# Mutating a minibinder against a nitrite reductase subunit

The target was the small subunit of nitrite reductase (NADH) from Microbulbifer.

Target sequence: MYQASAKPDPFNSIAITRPQWLPICRRSDLVSNSGVCALWGDTSSEKAGNTFRSEKKKGIALFFLPGQDRQLYAVDNWDPIAQAGVISRGIIAELEGELTIASPLYKHHFRLEDGVCMEDANIQLATYPLAFNGNTVYIGCNK

Starting binder sequence: SMYHTYNLLFIRYDLPDLEPFLATVRNARSIPHAIRMLLAELRRQGVADRDVEILDAHREPDPQ

This is the structural model for those sequences.
């Protein structure tokens, strides 16, 4: 007899989210086979909409790899090992069949797909979904 | 059998805007299988297949 009640299924096979999509740059801002740093952050709308000062945008490293199956990657620009915002200046390298970015300061390799450090799996950069729409590049964040 | 996790980017034409959705589909054998699983789930939610367009699909690296 099939159970009538749904047991909690903490391992649901499908999770669907609708990111908040924000424009981050134009396609023409991207550099083939290289990183660029884009500043991204929530605009805090306090009173009349001009609230600022300590409002800071974070650096997002964007990598554009034309000719690949996946062409766009976004990770935090902050290198937590080097304690510096330098990831966008790193060297793209293939290691063990994985696309990585080598930090310019300490030569750690972070996988572009998921941000995991190849040398220390306890360290991971945040990654973000990207999408083209026309000539605009959008970054998604969960809300 | 070899099951993996796939990330799918898709839009719904039955909504007033065309902002993409993300689906994480676990326990799929391939991209076509993950798409079928996503479409089946969307059908259960009342979304017709013709209203869905898959924009992108990637396999996540397997956990170690």
């Amino acid at each position: 007899m099939y159970q009538a009640s749904a047991k909690p299924d903490p391992f649901n096979s499908i999770a669907i989210t609708r990111p908040q999509w924000l424009p981050i740059c134009r396609r023409s801002d991207l550099v083939s086979n290289s990183g660029v740093c884009a500043l991204w952050g929530d605009t805090s709308s306090e009173k009349a909409g001009n609230t600022f000062r300590s409002e800071k945008k974070k650096g997002i490293a964007l990598f554009f790899l034309p000719g690949q199956d996946r062409q766009l990657y976004a990770v935090d620009n902050w290198d937590p090992i080097a304690q510096a915002g330098v990831i966008s200046r790193g060297i793209i390298a293939e290691l063990e069949g994985e696309l990585t970015i080598a930090s310019p300061l300490y030569k750690h390799h972070f996988r572009l797909e998921d941000g995991v450090c190849m040398e220390d799996a306890n360290i991971q950069l945040a990654t973000y979904p990207l999408a083209f729409n026309g000539n605009t590049v959008y970054i998604g964040c969960n809300k | 059998s070899m099951y993996h996790t796939y990330n799918l980017l898709f839009i719904r034409y039955d909504l007033p805007d065309l902002e993409p959705f993300l689906a994480t589909v676990r326990n799929a054998r391939s991209i076509p299988h993950a798409i079928r699983m996503l479409l089946a789930e969307l059908r259960r939610q009342g979304v017709a297949d013709r209203d869905v367009e898959i924009l992108d699909a990637h396999r996540e690296p397997d956990p170690q």

All structures and binding effects here were computed, and would need experiments to confirm them.

## Asn27Gly

Asn27Gly, in the binder's second strand, was flagged as making little difference to predicted affinity. The starting design, which served as the first reference, could not be placed reliably on the target. In the variant, Gly27 only grazed the target's Phe11 and Asn12. Removing the amide side chain brought no clear benefit, and the mutation was not kept.

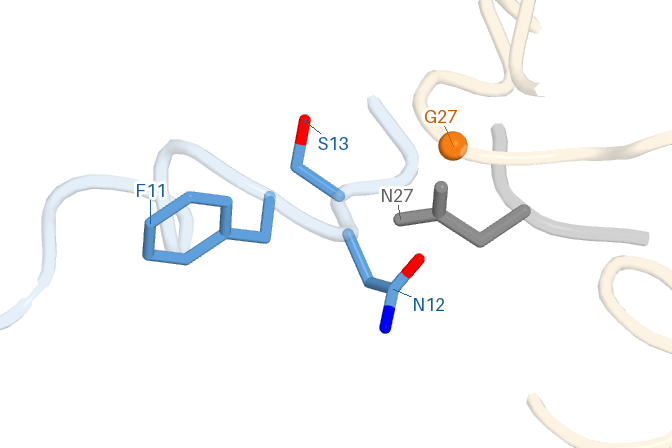
Asn27Gly, with the old side chain in gray, the new residue in orange, and the target's Phe11, Asn12 and Ser13 in blue. Each close-up shows one of several predicted models, with close polar atoms joined by dashes; the text goes by what most predictions agree on, which may be fewer bonds.

## Leu42Trp

With Leu42Trp in the binder's helix, predicted binding went down. Neither design had a dependable position on the target, so no contact explained the loss. The bulky indole may have fitted poorly in a space shaped for leucine. Leu42 stayed.

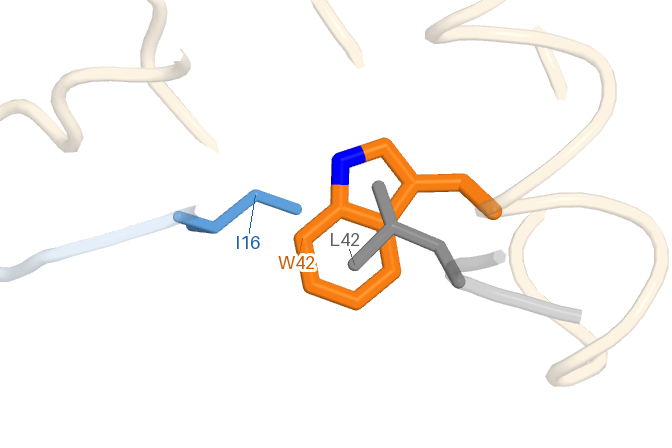
Leu42Trp, shown with the target's Ile16.

## Phe21His + Leu22Pro + Leu42Tyr

The Phe21His + Leu22Pro + Leu42Tyr variant was predicted to bind more weakly than the reference, and was dropped. It altered the binder's second strand and helix, and its placement remained uncertain. Proline lacks the backbone NH used in strand pairing, which made it a plausible culprit, but the more polar histidine or the larger tyrosine could also have contributed.

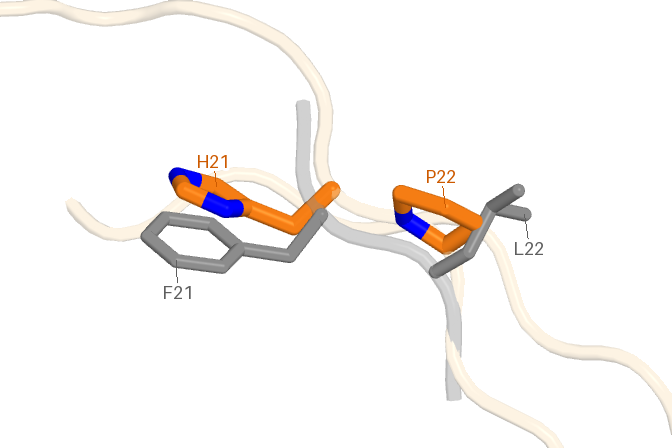
Leu22Pro and Phe21His, with the old binder laid onto the new pose and no target residue near enough to draw.

## Arg26Lys

Arg26Lys, in the second strand, registered as roughly neutral for predicted affinity. Where the reference had offered no trustworthy contacts, Lys26 lay against the target's Ser13 and formed a backbone-to-backbone hydrogen bond with it. Such a bond does not require lysine, and the swap preserved a long, positive side chain. The reference was unchanged.

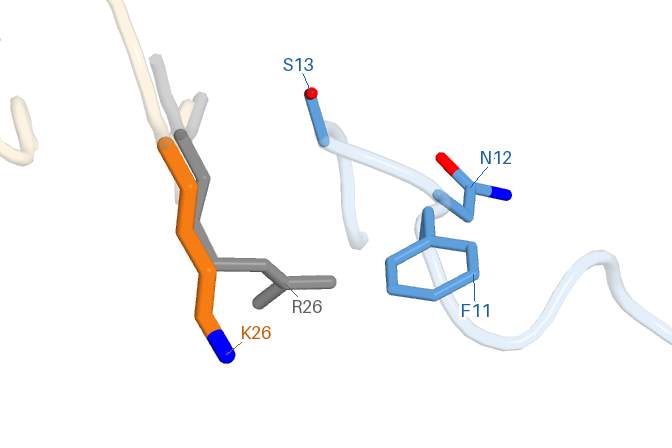
Arg26Lys, shown with the target's Phe11, Asn12 and Ser13.

## Asp17Thr

When Asp17Thr was made in a binder loop, predicted binding stayed about level. Thr17 formed a hydrogen bond to the target's Arg18, as a hydroxyl can without carrying a charge. The reference's uncertain placement left no way to tell what aspartate had been doing, and the mutation was not adopted.

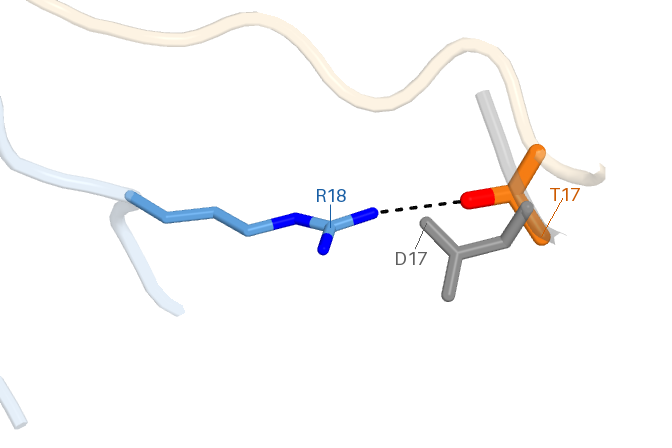
Asp17Thr, shown with the target's Arg18.

## Leu9Arg + Glu60Asp

The Leu9Arg + Glu60Asp variant was a weaker predicted binder than the reference. It put a positive charge at a hydrophobic position in the first strand and shortened an acidic side chain near the binder's C terminus. Neither design docked convincingly, so the contacts could not say which mutation mattered. Both were discarded.

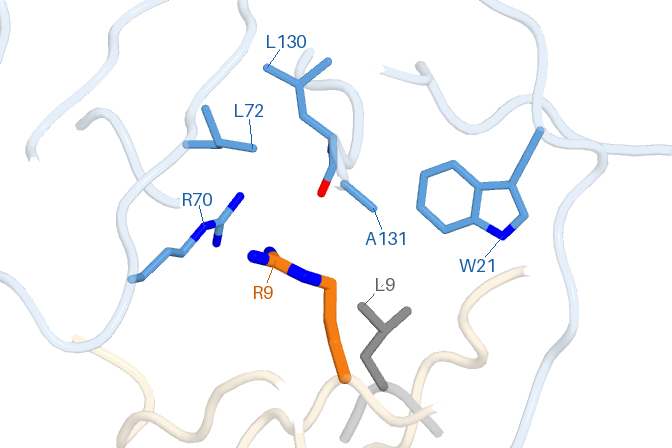
Leu9Arg, shown with the target's Trp21, Arg70, Leu72, Leu130 and Ala131.

## Gln45Arg

Gln45Arg was flagged as leaving predicted affinity about where it was. Replacing a neutral amide with a positive group on the binder's helix did not resolve how the two proteins met, and the starting design remained the reference.

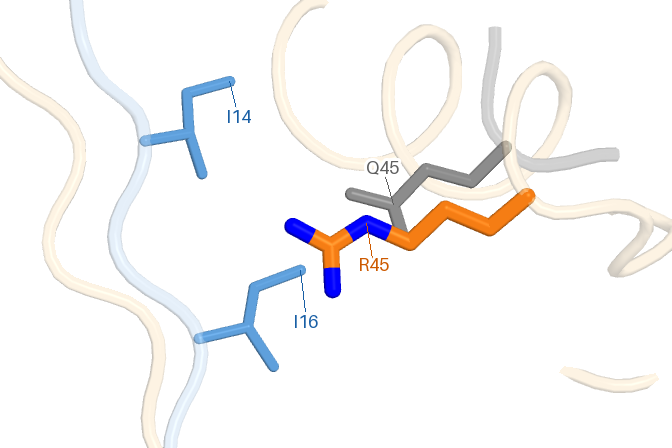
Gln45Arg, shown with the target's Ile14 and Ile16.

## Asp56Glu

With Asp56Glu in the binder's third strand, predicted binding went up. The binder now took a defined position, with Glu56 resting against the target's Arg70. Glutamate has the same charge as aspartate but is one methylene longer, so the extra reach probably helped it meet the long, positive arginine side chain. This variant became the reference.

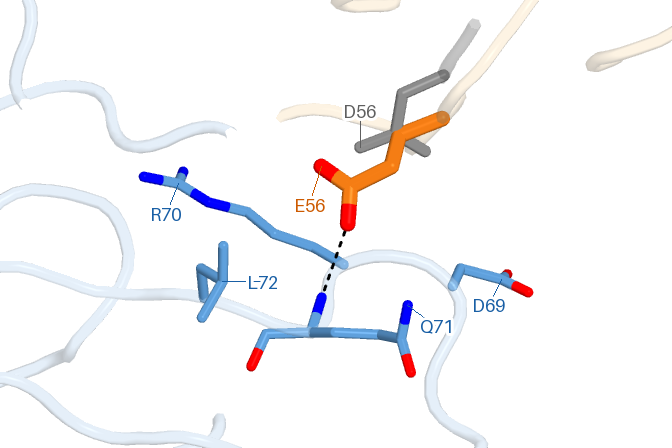
Asp56Glu, shown with the target's Asp69, Arg70, Gln71 and Leu72.

## Arg26Lys again

The Arg26Lys variant of the new reference was essentially no different in predicted binding. This time the contacts could be compared directly: arginine and lysine each leaned on the target's Ser13 and made the same backbone-to-backbone hydrogen bond. That suggested the main chain did much of the work at this position. Arg26 stayed in the reference.

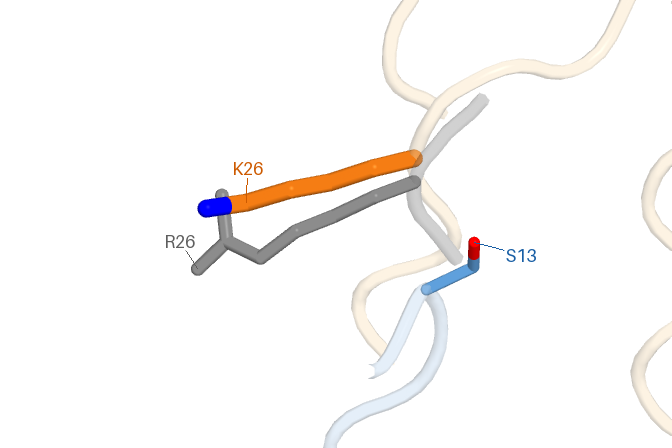
Arg26Lys, shown with the target's Ser13.

## Pro20Leu + Arg26Leu + Glu60Arg

Pro20Leu + Arg26Leu + Glu60Arg came out about even in predicted affinity and was not kept. In the loop before the second strand, Leu20 preserved proline's packing and backbone hydrogen bond with the target's Trp21. Leu26 held on to the target's Ser13 and also reached its Pro8.

Near the binder's tail, Glu60 had been close to the target's like-charged Glu113, which Arg60 only brushed. Elsewhere, the binder's Asp17 lost its salt bridge to target Arg18, and its Glu19 lost contact with target Trp21. Relief of repulsion may have offset these losses.

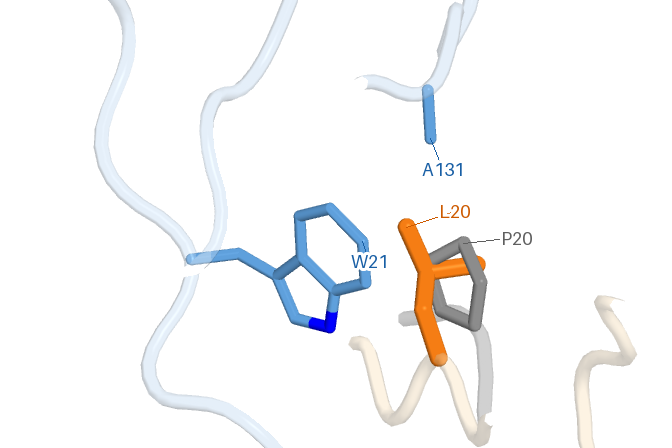
Pro20Leu, shown with the target's Trp21 and Ala131.

## His58Tyr

When His58Tyr was made in the third strand, predicted binding fell. His58 had both lain against the target's Arg70 and hydrogen-bonded to its Glu113, whereas tyrosine kept only the Arg70 contact. Its longer side chain probably could not place a donor where the imidazole had.

Farther away, the binder's Leu9 gained contact with target Ala131, while its Glu19 and Leu22 came away from target Trp21 and Pro129, respectively. His58 was retained.

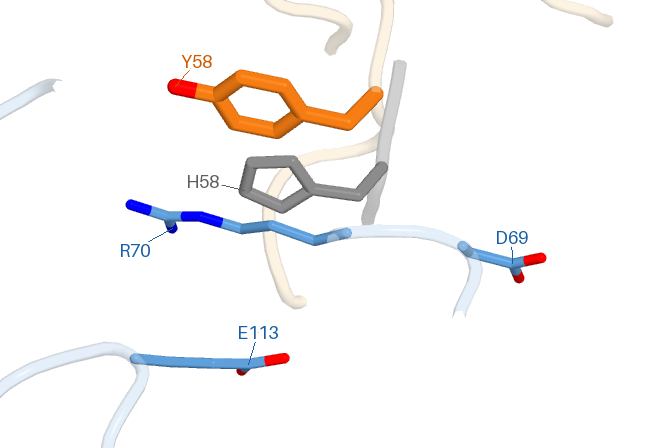
His58Tyr, shown with the target's Asp69, Arg70 and Glu113.

## Phe10Tyr

The Phe10Tyr variant roughly matched the reference in predicted binding. Phe10, in the first strand, had sat against the target's Ile16, while tyrosine made only glancing contact. An added hydroxyl has little to offer an aliphatic side chain, which may explain the lack of benefit. The looser contact was tolerated, but Phe10 stayed.

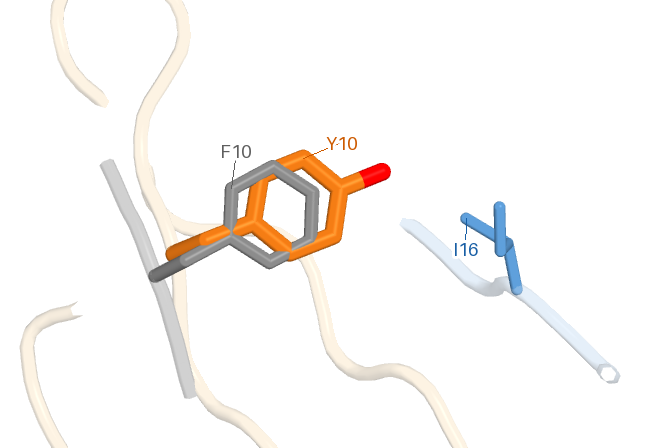
Phe10Tyr, shown with the target's Ile16.

## Glu56Asn

Glu56Asn was flagged for a large loss of predicted affinity. Glu56 had rested against the target's Arg70, and with asparagine the binder no longer had a reliable placement. Asparagine is both shorter and uncharged. Since the charged but short aspartate had also left the placement uncertain, reach seemed important, with charge possibly adding to it. Glu56 was kept.

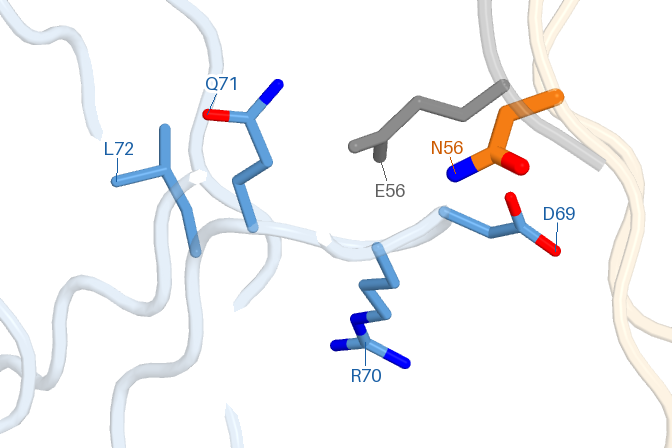
Glu56Asn, shown with the target's Asp69, Arg70, Gln71 and Leu72.

## Leu9Met

With Leu9Met in the first strand, predicted binding rose. Leucine had contacted the target's Trp21, whereas methionine settled against its Ala131. Methionine is still hydrophobic but is longer and unbranched, which may have let it fit this nonpolar patch more comfortably. The variant became the reference, carrying Met9 along with Glu56.

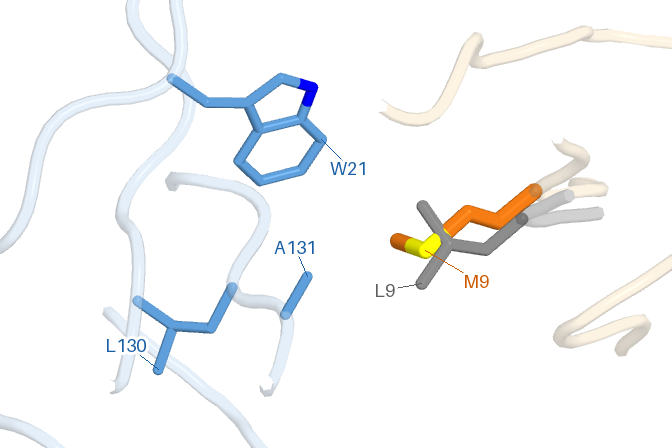
Leu9Met, shown with the target's Trp21, Leu130 and Ala131.

## Leu18Lys + Glu60Arg

The Leu18Lys + Glu60Arg variant was a stronger predicted binder than the reference, and both loop mutations were carried forward. The contacts did not explain why. Binder position 18 had no consistent partner before or after, and position 60 only skimmed the target's Glu113 in either form.

A positive charge near that glutamate might have helped. However, Glu60Arg had also been part of a neutral combination and was never tested alone, so neither mutation could take the credit.

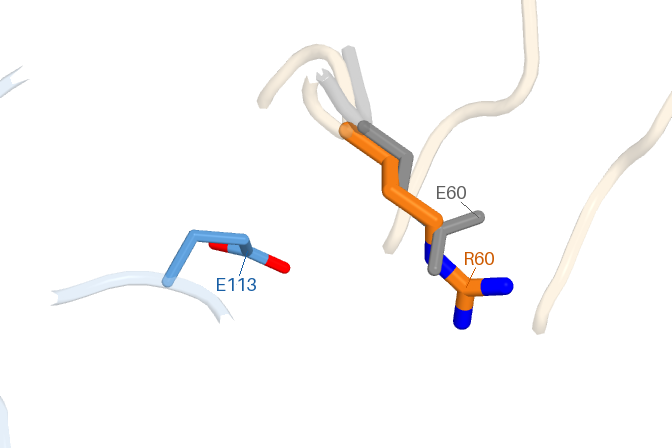
Glu60Arg, shown with the target's Glu113.

## Pro20Met

Pro20Met registered a steep drop in predicted affinity and was rejected. Met20 kept the loop's packing and backbone hydrogen bond with the target's Trp21, and even reached its Tyr138. But the binder lost the hydrogen bond from Asn7 to target Glu113 and the salt bridge from Asp17 to target Arg18, while its Glu19 shifted from target Trp21 to Arg18.

Losing proline's rigidity was not a sufficient explanation, because leucine had been tolerated here in an earlier combination that also broke the salt bridge. Methionine may have shifted the binder in a more costly way, as the lost Asn7 bond suggested.

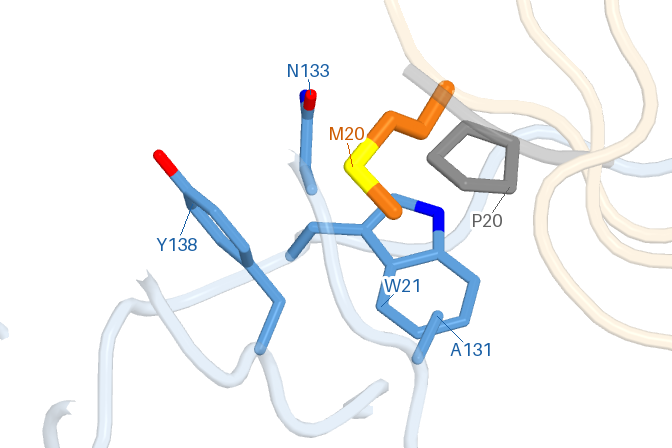
Pro20Met, shown with the target's Trp21, Ala131, Asn133 and Tyr138.

## Met37Arg + Glu56Gly + His58Glu

When Met37Arg + Glu56Gly + His58Glu were made together, predicted binding fell sharply. In the reference, Met37 on the helix had lightly touched the target's Ile14. Glu56 and His58 had both lain against target Arg70, with Glu56 by now forming a salt bridge to it and His58 hydrogen-bonding to target Glu113.

The variant had no dependable placement and was discarded. Glycine removed a partner for Arg70, and Glu58 may have repelled Glu113, although the three mutations' effects could not be separated.

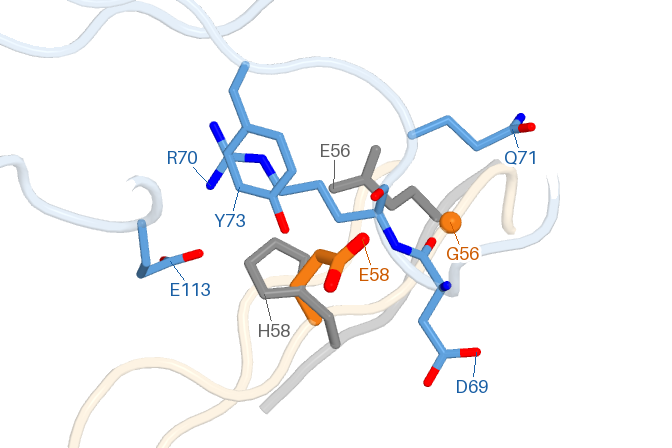
His58Glu and Glu56Gly, with the variant laid onto the earlier design's pose, shown with the target's Asp69, Arg70, Gln71, Tyr73 and Glu113.

## Met2Pro + Glu19Ser + Arg26Lys

The Met2Pro + Glu19Ser + Arg26Lys variant was predicted to bind more strongly than the reference, and replaced it. Position 2, near the binder's N terminus, had no lasting target contact either way, and Lys26 reproduced arginine's contacts with target Ser13.

The visible change was in the loop. Ser19 kept glutamate's contact with target Trp21 and added side-chain and backbone hydrogen bonds to target Arg18. The binder's Asp17 also gained packing and a backbone hydrogen bond with that arginine. The small serine may have let the loop draw closer, though no variant isolated its effect.

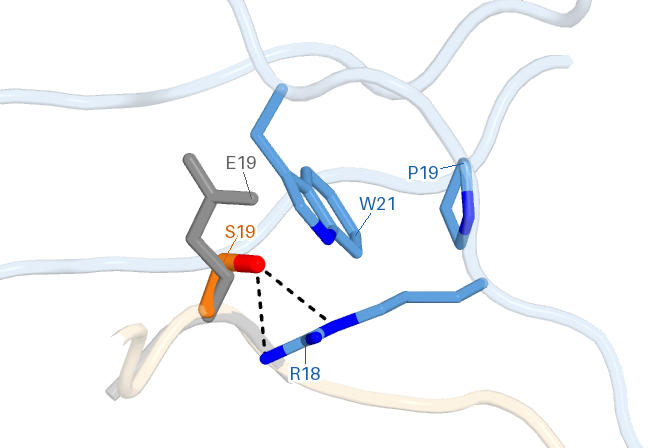
Glu19Ser, shown with the target's Arg18, Pro19 and Trp21.

## What the predictions favored

The best design carried Met2Pro + Leu9Met + Leu18Lys + Glu19Ser + Arg26Lys + Asp56Glu + Glu60Arg. Its predicted binding was far better than the starting design's, and its interface was modelled with confidence.

Final binder sequence: SPYHTYNLMFIRYDLPDKSPFLATVKNARSIPHAIRMLLAELRRQGVADRDVEILEAHRRPDPQ

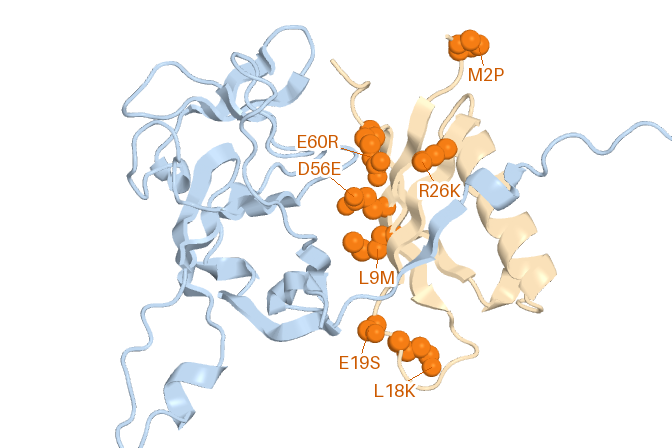
The whole final complex, with the target in pale blue, the binder in pale orange, and side chains that differ from the start as orange spheres.

The predictions favored a binder that paired its second strand with the target's backbone, joining Leu22, Thr24 and Lys26 to target Thr17, Ala15 and Ser13. Position 26 accepted different side chains. Hydrophobic groups surrounded this pairing: the binder's Phe10, Phe21 and Leu38 covered target Ile16, its Val25 met target Ile14, and its flexible Met9 reached target Ala131.

Polar contacts mattered in two regions. In the binder's loop, an acidic Asp17 and a small, hydrogen-bonding Ser19 held target Arg18, while Pro20 lay against target Trp21. Around the target's Arg70 and Glu113, the predictions preferred glutamate's reach at binder position 56 and histidine's combination of packing and hydrogen bonding at 58, supported by the binder's Asn7.

They disfavored shorter side chains at binder position 56, tyrosine at 58, methionine at 20 and tryptophan at 42. Proline at 22, arginine at 9 and glutamate at 58 also looked worth avoiding, although each was seen only in combination with other mutations.